The binder covers a largely helical surface of its target, an RNA polymerase sigma factor 70 region 4 type 2 domain-containing protein from Oscillospiraceae. Hydrophobic side chains lie there among charged ones, and a nanobody meets them with all three CDR loops. Every structure and binding effect here is computed rather than measured, and may be mistaken.

Target: MKHTVCIEDTTEQGETPSPEQLLFEQYDQLDRERFVNLLLEGINTCLSEPQRRRLLKYYFEGQTQEEIAQSENVAHQNVAESLWRAKENLRKFFKKAML

Starting nanobody: QVQLVESGGGLVQAGGSLRLSCAASGSTFNLGTMGWYRQAPGKQRELVAAISITGTIKYADSVKGRFTISRDNAKNTVYLQMNSLKPGDTAVYYCNLVFRFLGESDDYWGQGTQVTVSS

Co-folded model of the target and the binder:
Amino acid sequence: MKHTVCIEDTTEQGETPSPEQLLFEQYDQLDRERFVNLLLEGINTCLSEPQRRRLLKYYFEGQTQEEIAQSENVAHQNVAESLWRAKENLRKFFKKAML
Amino acid sequence: QVQLVESGGGLVQAGGSLRLSCAASGSTFNLGTMGWYRQAPGKQRELVAAISITGTIKYADSVKGRFTISRDNAKNTVYLQMNSLKPGDTAVYYCNLVFRFLGESDDYWGQGTQVTVSS
Repeated sequence: MKHTVCIEDTTEQGETPSPEQLLFEQYDQLDRERFVNLLLEGINTCLSEPQRRRLLKYYFEGQTQEEIAQSENVAHQNVAESLWRAKENLRKFFKKAML
Repeated sequence: QVQLVESGGGLVQAGGSLRLSCAASGSTFNLGTMGWYRQAPGKQRELVAAISITGTIKYADSVKGRFTISRDNAKNTVYLQMNSLKPGDTAVYYCNLVFRFLGESDDYWGQGTQVTVSS
């Protein structure tokens, strides 16, 4: 990590990468087929069924969290939490798979 | 990349049935929305049916009740069961896969299979 753009303290320290940022980095580093294979393994082994369904709807079918909530007759917050947990579980999976 | 190969087209009399199949190479099938489009000579390509990753289905009004789309993710294959066929269903039928992620979208198309419905 030596782009070292340590500029005059304008860059905040202590920033923690979100689970989405980690997945985004993996997508950039792998070809499409390899990324899809790893993602499918993570989805099938590390997510509950609601987490998997909602992640697919949101990231791969282009549905909004509100659309998912309405179609599944649940609160928007339940969808948001489900997506956050799904991303965190996949982040852990990718971290382990790449080590 | 992704290759889509249609099969099952042919010549059939009105009122008959055909089943189209589309086999996809690669794992992108399992993260893509699959669809069937058709195009008659001199006309624009139109959606016939689509099925999402999670199983949400859409049909064109002209085929609703007569056509059924399904997918088998283990075989990387999408099917279109076409019943009560009419001469107006005559067209080249194309399989389509849409892979969408992080605001970007890639479409893949098969080479098409001819369906001809005689009166």

Numbering runs sequentially along each chain, without an antibody scheme. Mutations are always in the binder, and each round builds on the running best.

## Round 1: S52T

In CDR2, S52 lies against target E61 and hydrogen-bonds to it. What effect does S52T have on affinity?

Predicted affinity increases, and S52T is carried forward. T52 keeps the same contacts, while binder T54 gains target R53 and binder S27 loses target V36. Threonine's branching may steady the loop while preserving the hydroxyl.

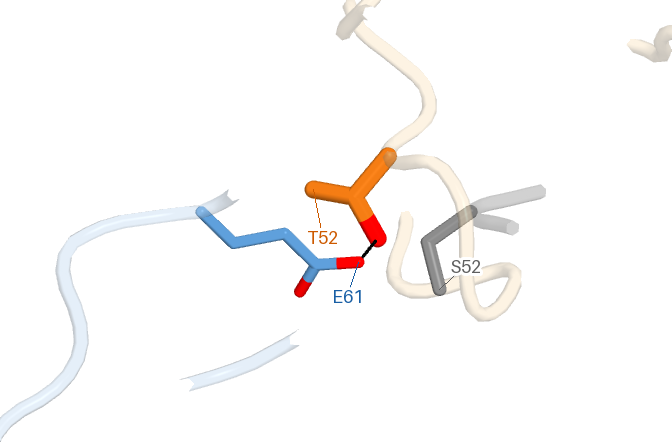
S52T beside target E61, with the old side chain gray, the new one orange and the target blue. Only one of the repeated predictions is pictured each time, with dashes for its possible hydrogen bonds; the text counts only contacts that most of the models share.

## Round 2: T28I

T28, in CDR1, only grazes target R32, E33 and V36. Does T28I weaken or strengthen binding?

It strengthens predicted binding and joins S52T in the running best. I28 rests on R32, probably because a larger nonpolar group suits the hydrocarbon stem of arginine.

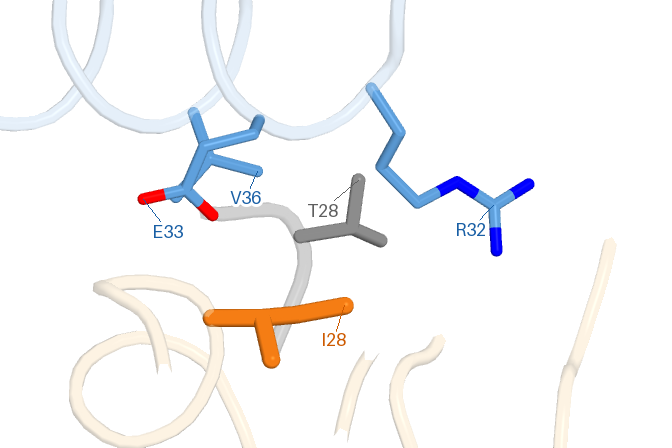
T28I with target R32, E33 and V36.

## Round 3: T54I/F101Y

T54 in CDR2 touches target L56, K57 and E61, hydrogen-bonding to E61 through both backbone and side chain. F101 in CDR3 touches target Y27, F35 and F60. What does T54I/F101Y do to complex formation?

Complex formation is predicted to be strongly disfavoured. I54 keeps the packing and backbone bond but has no hydroxyl for E61, and Y101 loses Y27. The missing hydrogen bond is a suspect, though this pair cannot separate the causes.

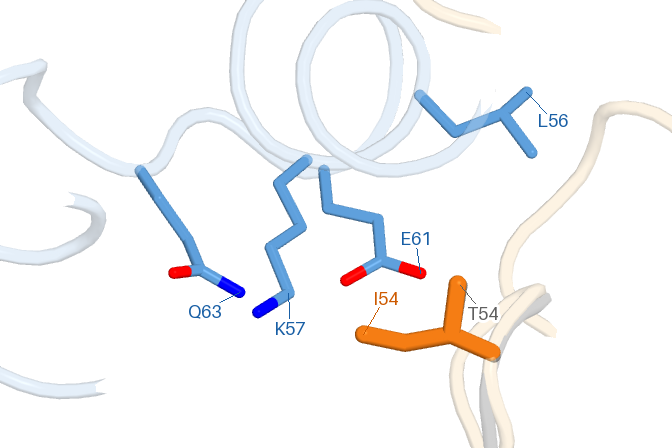
T54I with target L56, K57, E61 and Q63, the old binder laid onto the new pose.

## Round 4: F101Y

F101 again starts against target Y27, F35 and F60. Can you tell me whether F101Y alone improves affinity?

No, predicted affinity is steady, so F101 stays. Y101 keeps F60 and trades its other partners for target L23. Either ring seems acceptable, which points to T54I as the likely source of the previous loss.

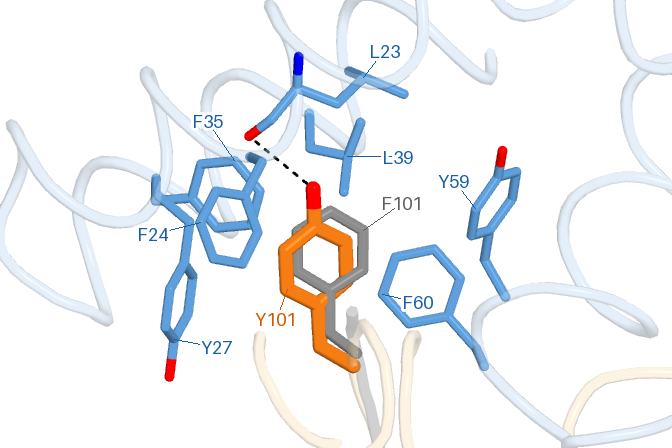
F101Y among target residues including L23, Y27, F35 and F60.

## Round 5: I28E/I53Y

I28 rests on target R32. I53, in CDR2, touches target L56 and F60, and its backbone hydrogen-bonds to E61. Does I28E/I53Y weaken the interaction?

Yes, the predicted interaction weakens greatly, and no reliable pose emerges. Glutamate may forfeit nonpolar packing, or tyrosine may be too bulky, but neither can be blamed individually.

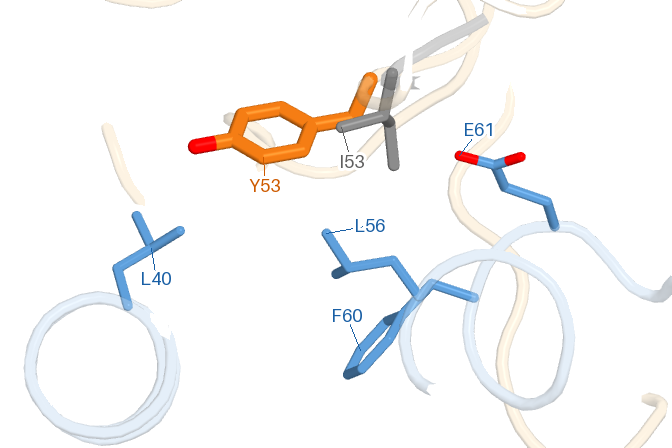
I53Y with target L40, L56, F60 and E61.

## Round 6: I28S

I28S puts a small polar residue in place of the isoleucine on target R32. The variant and the running best bind about equally: true or false?

False; the variant is predicted to bind far worse. S28 merely brushes target V36, and binder L31 loses target L39. Nonpolar bulk here may help seat the rest of CDR1.

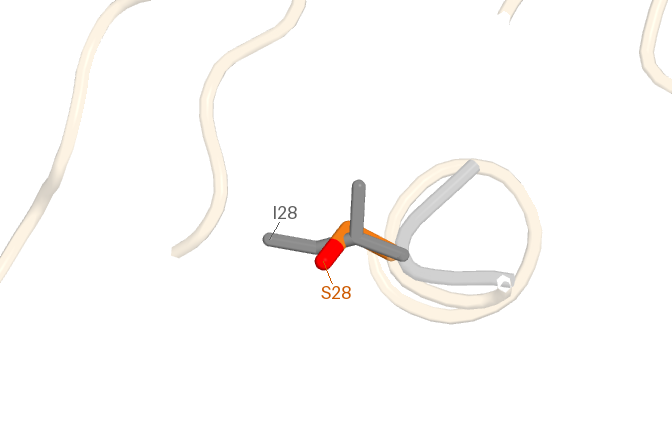
I28S, the old binder laid onto the new pose, with no target residue close enough to draw.

## Round 7: R100M/F101P

In CDR3, R100 lies on target G62, and F101 on target Y27, F35 and F60. How does R100M/F101P affect affinity?

Computed affinity falls sharply, with no dependable pose. The pair removes a charge and an aromatic ring, and proline constrains the backbone; any of these could matter.

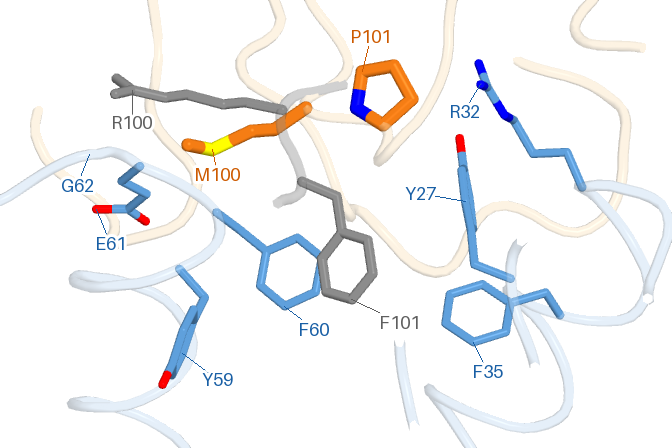
R100M/F101P laid onto the earlier pose, near target residues including Y27, F35, F60 and G62.

## Round 8: F99N

F99, in CDR3, sits against target R32 and F60. Is binding weaker or stronger with F99N?

It is predicted to be much weaker. N99 finds no lasting contact, binder L31 loses target L39, and binder Y108 loses its hydrogen bond to R32. A small amide probably cannot replace the ring's broad nonpolar face.

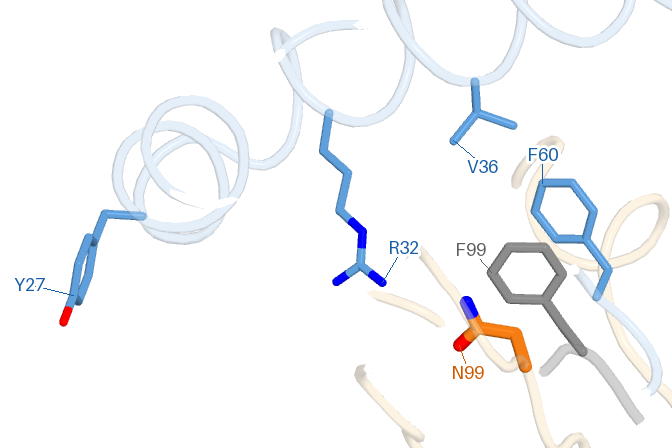
F99N with target Y27, R32, V36 and F60.

## Round 9: L31I

L31, in CDR1, nestles among target V36, L39, L40 and F60. What would you expect of complex formation with L31I?

It is predicted to be heavily disfavoured, and the pose becomes uncertain. Isoleucine matches leucine in size but branches nearer the backbone, so this patch appears sensitive to shape.

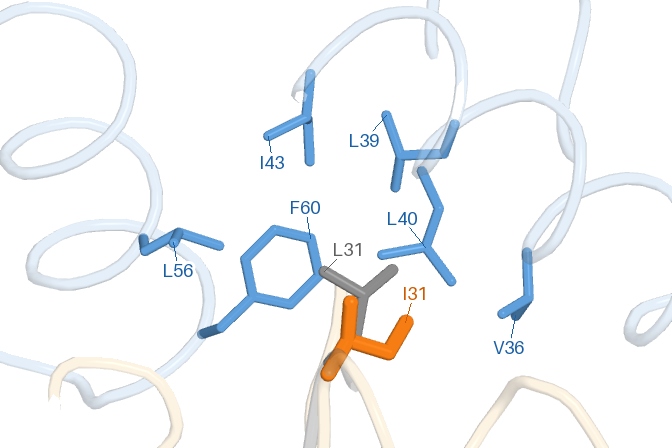
L31I among target V36, L39, L40, I43, L56 and F60.

## Round 10: R100D

R100 rests on target G62, in a loop. Would you say R100D improves affinity?

No, modelled affinity drops steeply. D100 only skims target Y59 and F60, and binder L102 loses target F24. Aspartate may be too short, and its charge unwelcome near target E61.

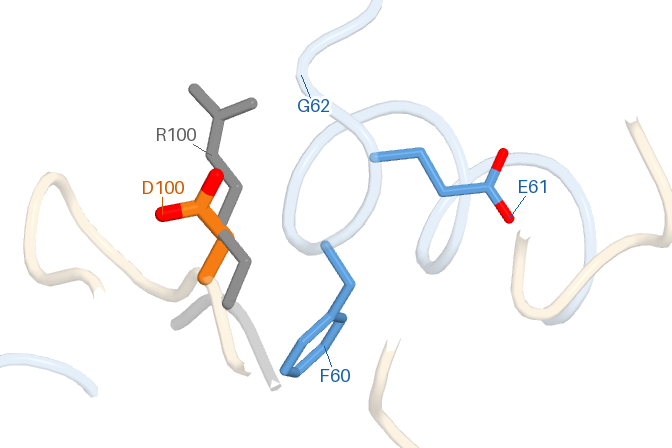
R100D with target F60, E61 and G62.

## Round 11: I53T

I53 covers target L56 and F60, with its backbone bonded to E61. Does I53T loosen the interaction?

Yes, the prediction is far weaker binding. T53 hydrogen-bonds to E61, but the backbone bond and hydrophobic contacts go, and binder T54 loses target K57. A polar contact apparently cannot make up for them.

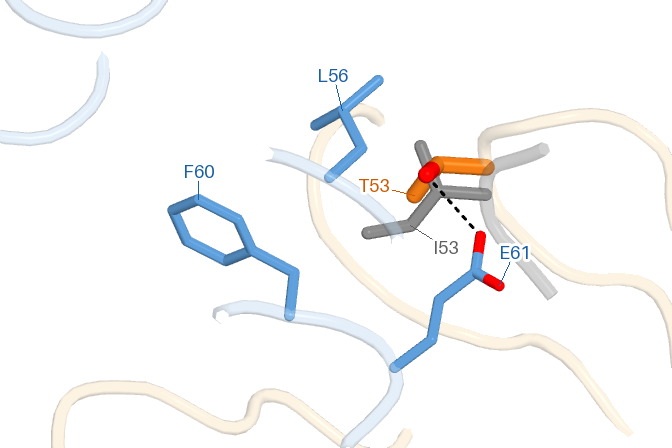
I53T with target L56, F60 and E61.

## Round 12: T54D

T54 touches target L56 and K57 and hydrogen-bonds to E61. Is it true that the T54D variant binds about as well as the running best?

No; it is predicted to bind far worse, without a credible pose. Like isoleucine, aspartate lacks a hydroxyl to donate to E61, and it probably repels that carboxylate too.

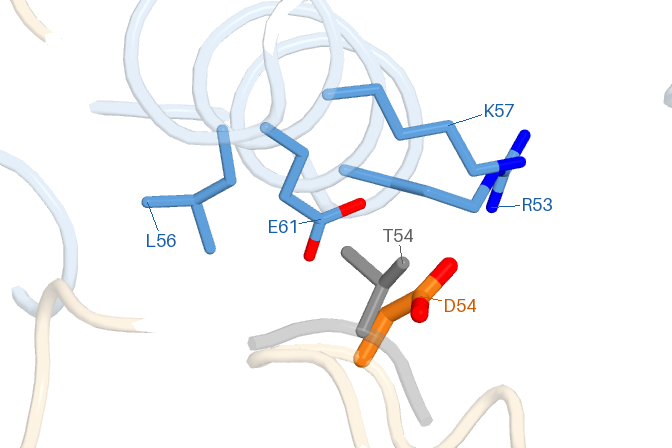
T54D with target R53, L56, K57 and E61.

## Round 13: I53R

I53 lies on target L56 and F60, next to the acidic E61. What happens to affinity with I53R?

Predicted affinity decreases greatly. The new arginine makes only glancing contact with L56 and E61, and binder L31 loses target L39. As with threonine, the likely cost is the lost hydrophobic fit, which a nearby opposite charge does not repay.

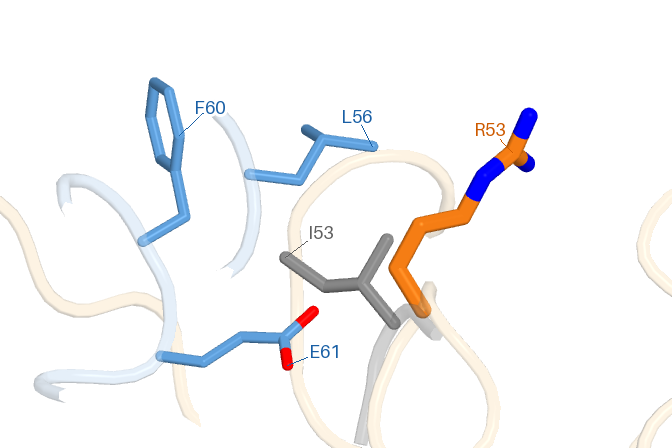
I53R with target L56, F60 and E61.

## Round 14: L31F

L31F offers an aromatic ring where leucine meets target V36, L39, L40 and F60. Does it strengthen binding or weaken it?

It weakens predicted binding severely, leaving no trustworthy pose. The ring is hydrophobic but may be too broad and rigid for this space.

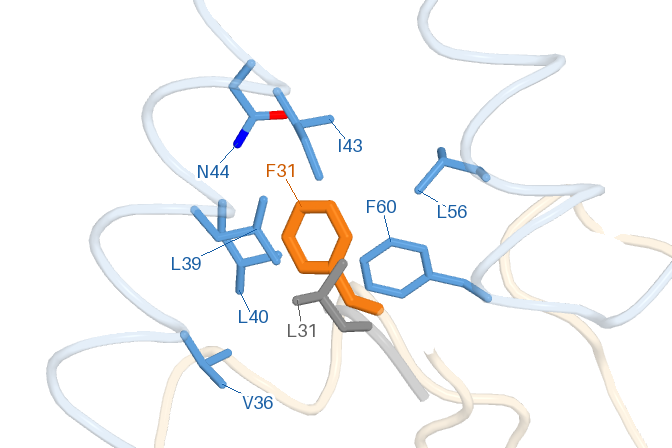
L31F among target residues including V36, L39, L40 and F60.

## Round 15: I28H

I28 leans on target R32. How does complex formation fare with I28H?

It is predicted to be disfavoured, though less than with serine. H28 touches target V36 instead. In the binder, S27 loses its backbone bond to target E33, L31 loses target L39, and Y108 loses its bond to R32. Histidine's bulk may substitute only partly for isoleucine.

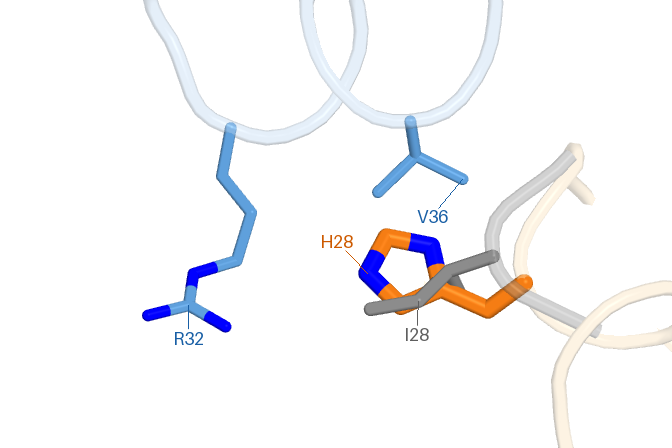
I28H with target R32 and V36.

## Round 16: T52N

T52 touches target E61 and hydrogen-bonds to it. Could you tell me whether T52N raises affinity?

No, expected affinity drops a long way. N52 keeps both interactions with E61, although binder L31 loses target L39. The local contacts do not explain so large a fall.

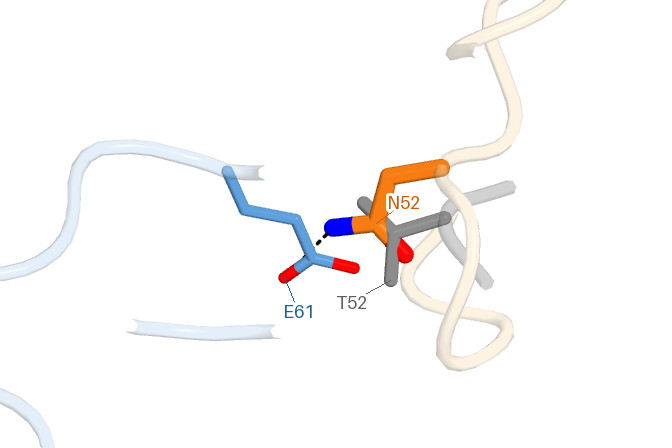
T52N beside target E61.

## Round 17: L31Y/F99R

L31 contacts target V36, L39, L40 and F60, while F99 contacts target R32 and F60. Does L31Y/F99R weaken the interaction?

Yes, the modelled interaction is much weaker, and the binder shifts. Y31 touches target L40 and L56, and R99 lies near the like-charged R32. Binder E104 gains a salt bridge to R32 and L102 reaches target Y27, but binder S27 loses its bonds to target E33 and N37, and N30 leaves L40. Crowding and repulsion may both contribute.

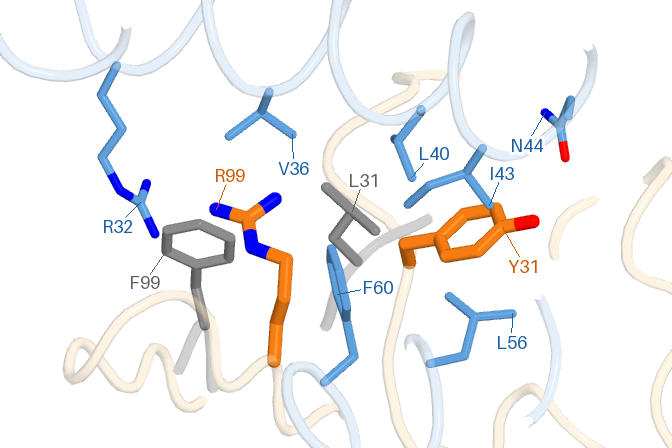
L31Y/F99R with target residues including R32, L40, L56 and F60.

## Round 18: L31M

L31M places a flexible, unbranched chain where leucine meets target V36, L39, L40 and F60. True or false: binding stays about the same?

False; predicted binding is far worse, with no well-defined pose. Taken with isoleucine and phenylalanine, this suggests that the patch needs leucine's particular shape.

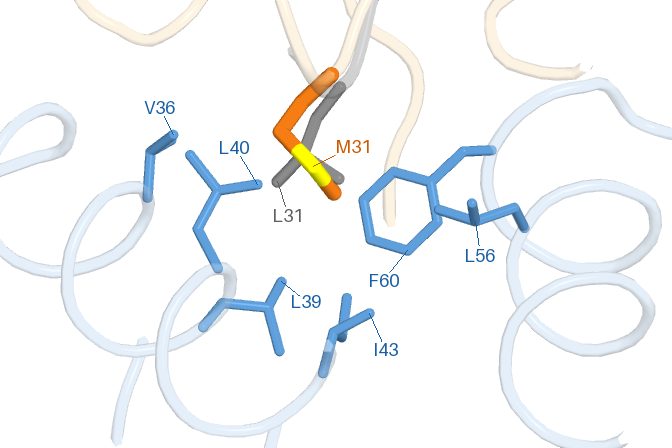
L31M among target V36, L39, L40, I43, L56 and F60.

## Round 19: G26Y/E104S

G26 in CDR1 scarcely reaches target E33, and E104 in CDR3 just brushes target Y27. What is the effect of G26Y/E104S on affinity?

Predicted affinity increases, and both mutations are kept. Y26 lies on target E33 and V36, S104 has no persistent contact, and binder R100 gains target F60. Binder S27 loses its backbone bond to E33, and binder D106 and Y108 lose their salt bridge and hydrogen bond, respectively, to target R32. Added ring packing could outweigh those losses, but neither mutation is tested alone.

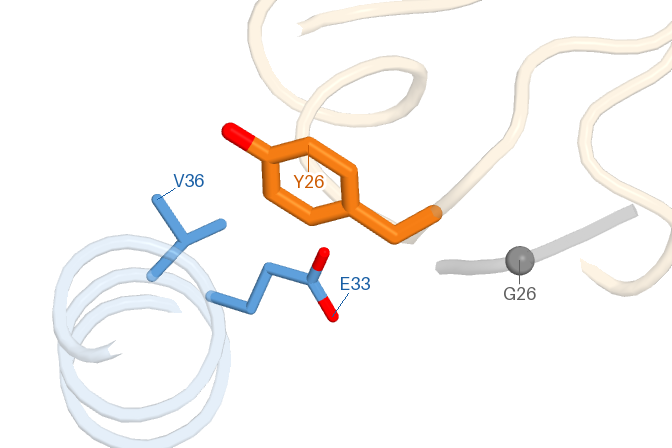
G26Y with target E33 and V36.

## What the target wants

The best design overall carries G26Y/T28I/S52T/E104S. It is predicted to bind far better than the start, with a confidently modelled interface.

Final nanobody: QVQLVESGGGLVQAGGSLRLSCAASYSIFNLGTMGWYRQAPGKQRELVAAITITGTIKYADSVKGRFTISRDNAKNTVYLQMNSLKPGDTAVYYCNLVFRFLGSSDDYWGQGTQVTVSS

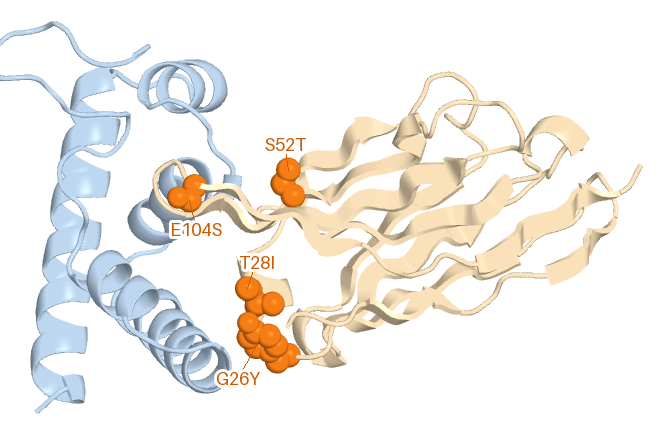
The final complex, target pale blue and binder pale orange, with side chains that differ from the start as orange spheres.

The predictions favour a closely fitted hydrophobic centre around target F60, which binder L31, I53, F99, R100 and F101 all touch. They prefer leucine at 31, also against target L40, and isoleucine at 53, against target L56. They favour phenylalanine at 99 and arginine over aspartate at 100, and accept phenylalanine or tyrosine at 101.

Beside that centre, target E61 is best served by threonines at binder 52 and 54, together with backbone hydrogen bonds from 53 and 54. In CDR1, S27 bonds to target N37, and isoleucine is the preferred residue at 28, although its contact with target R32 is absent from the final model. Tyrosine at 26 is favoured in combination with serine at 104.

The predictions argue against reshaping L31, even conservatively, against polar or charged replacements at 28, 53 and 99, against asparagine at 52, and against aspartate at 54 or 100, near target E61.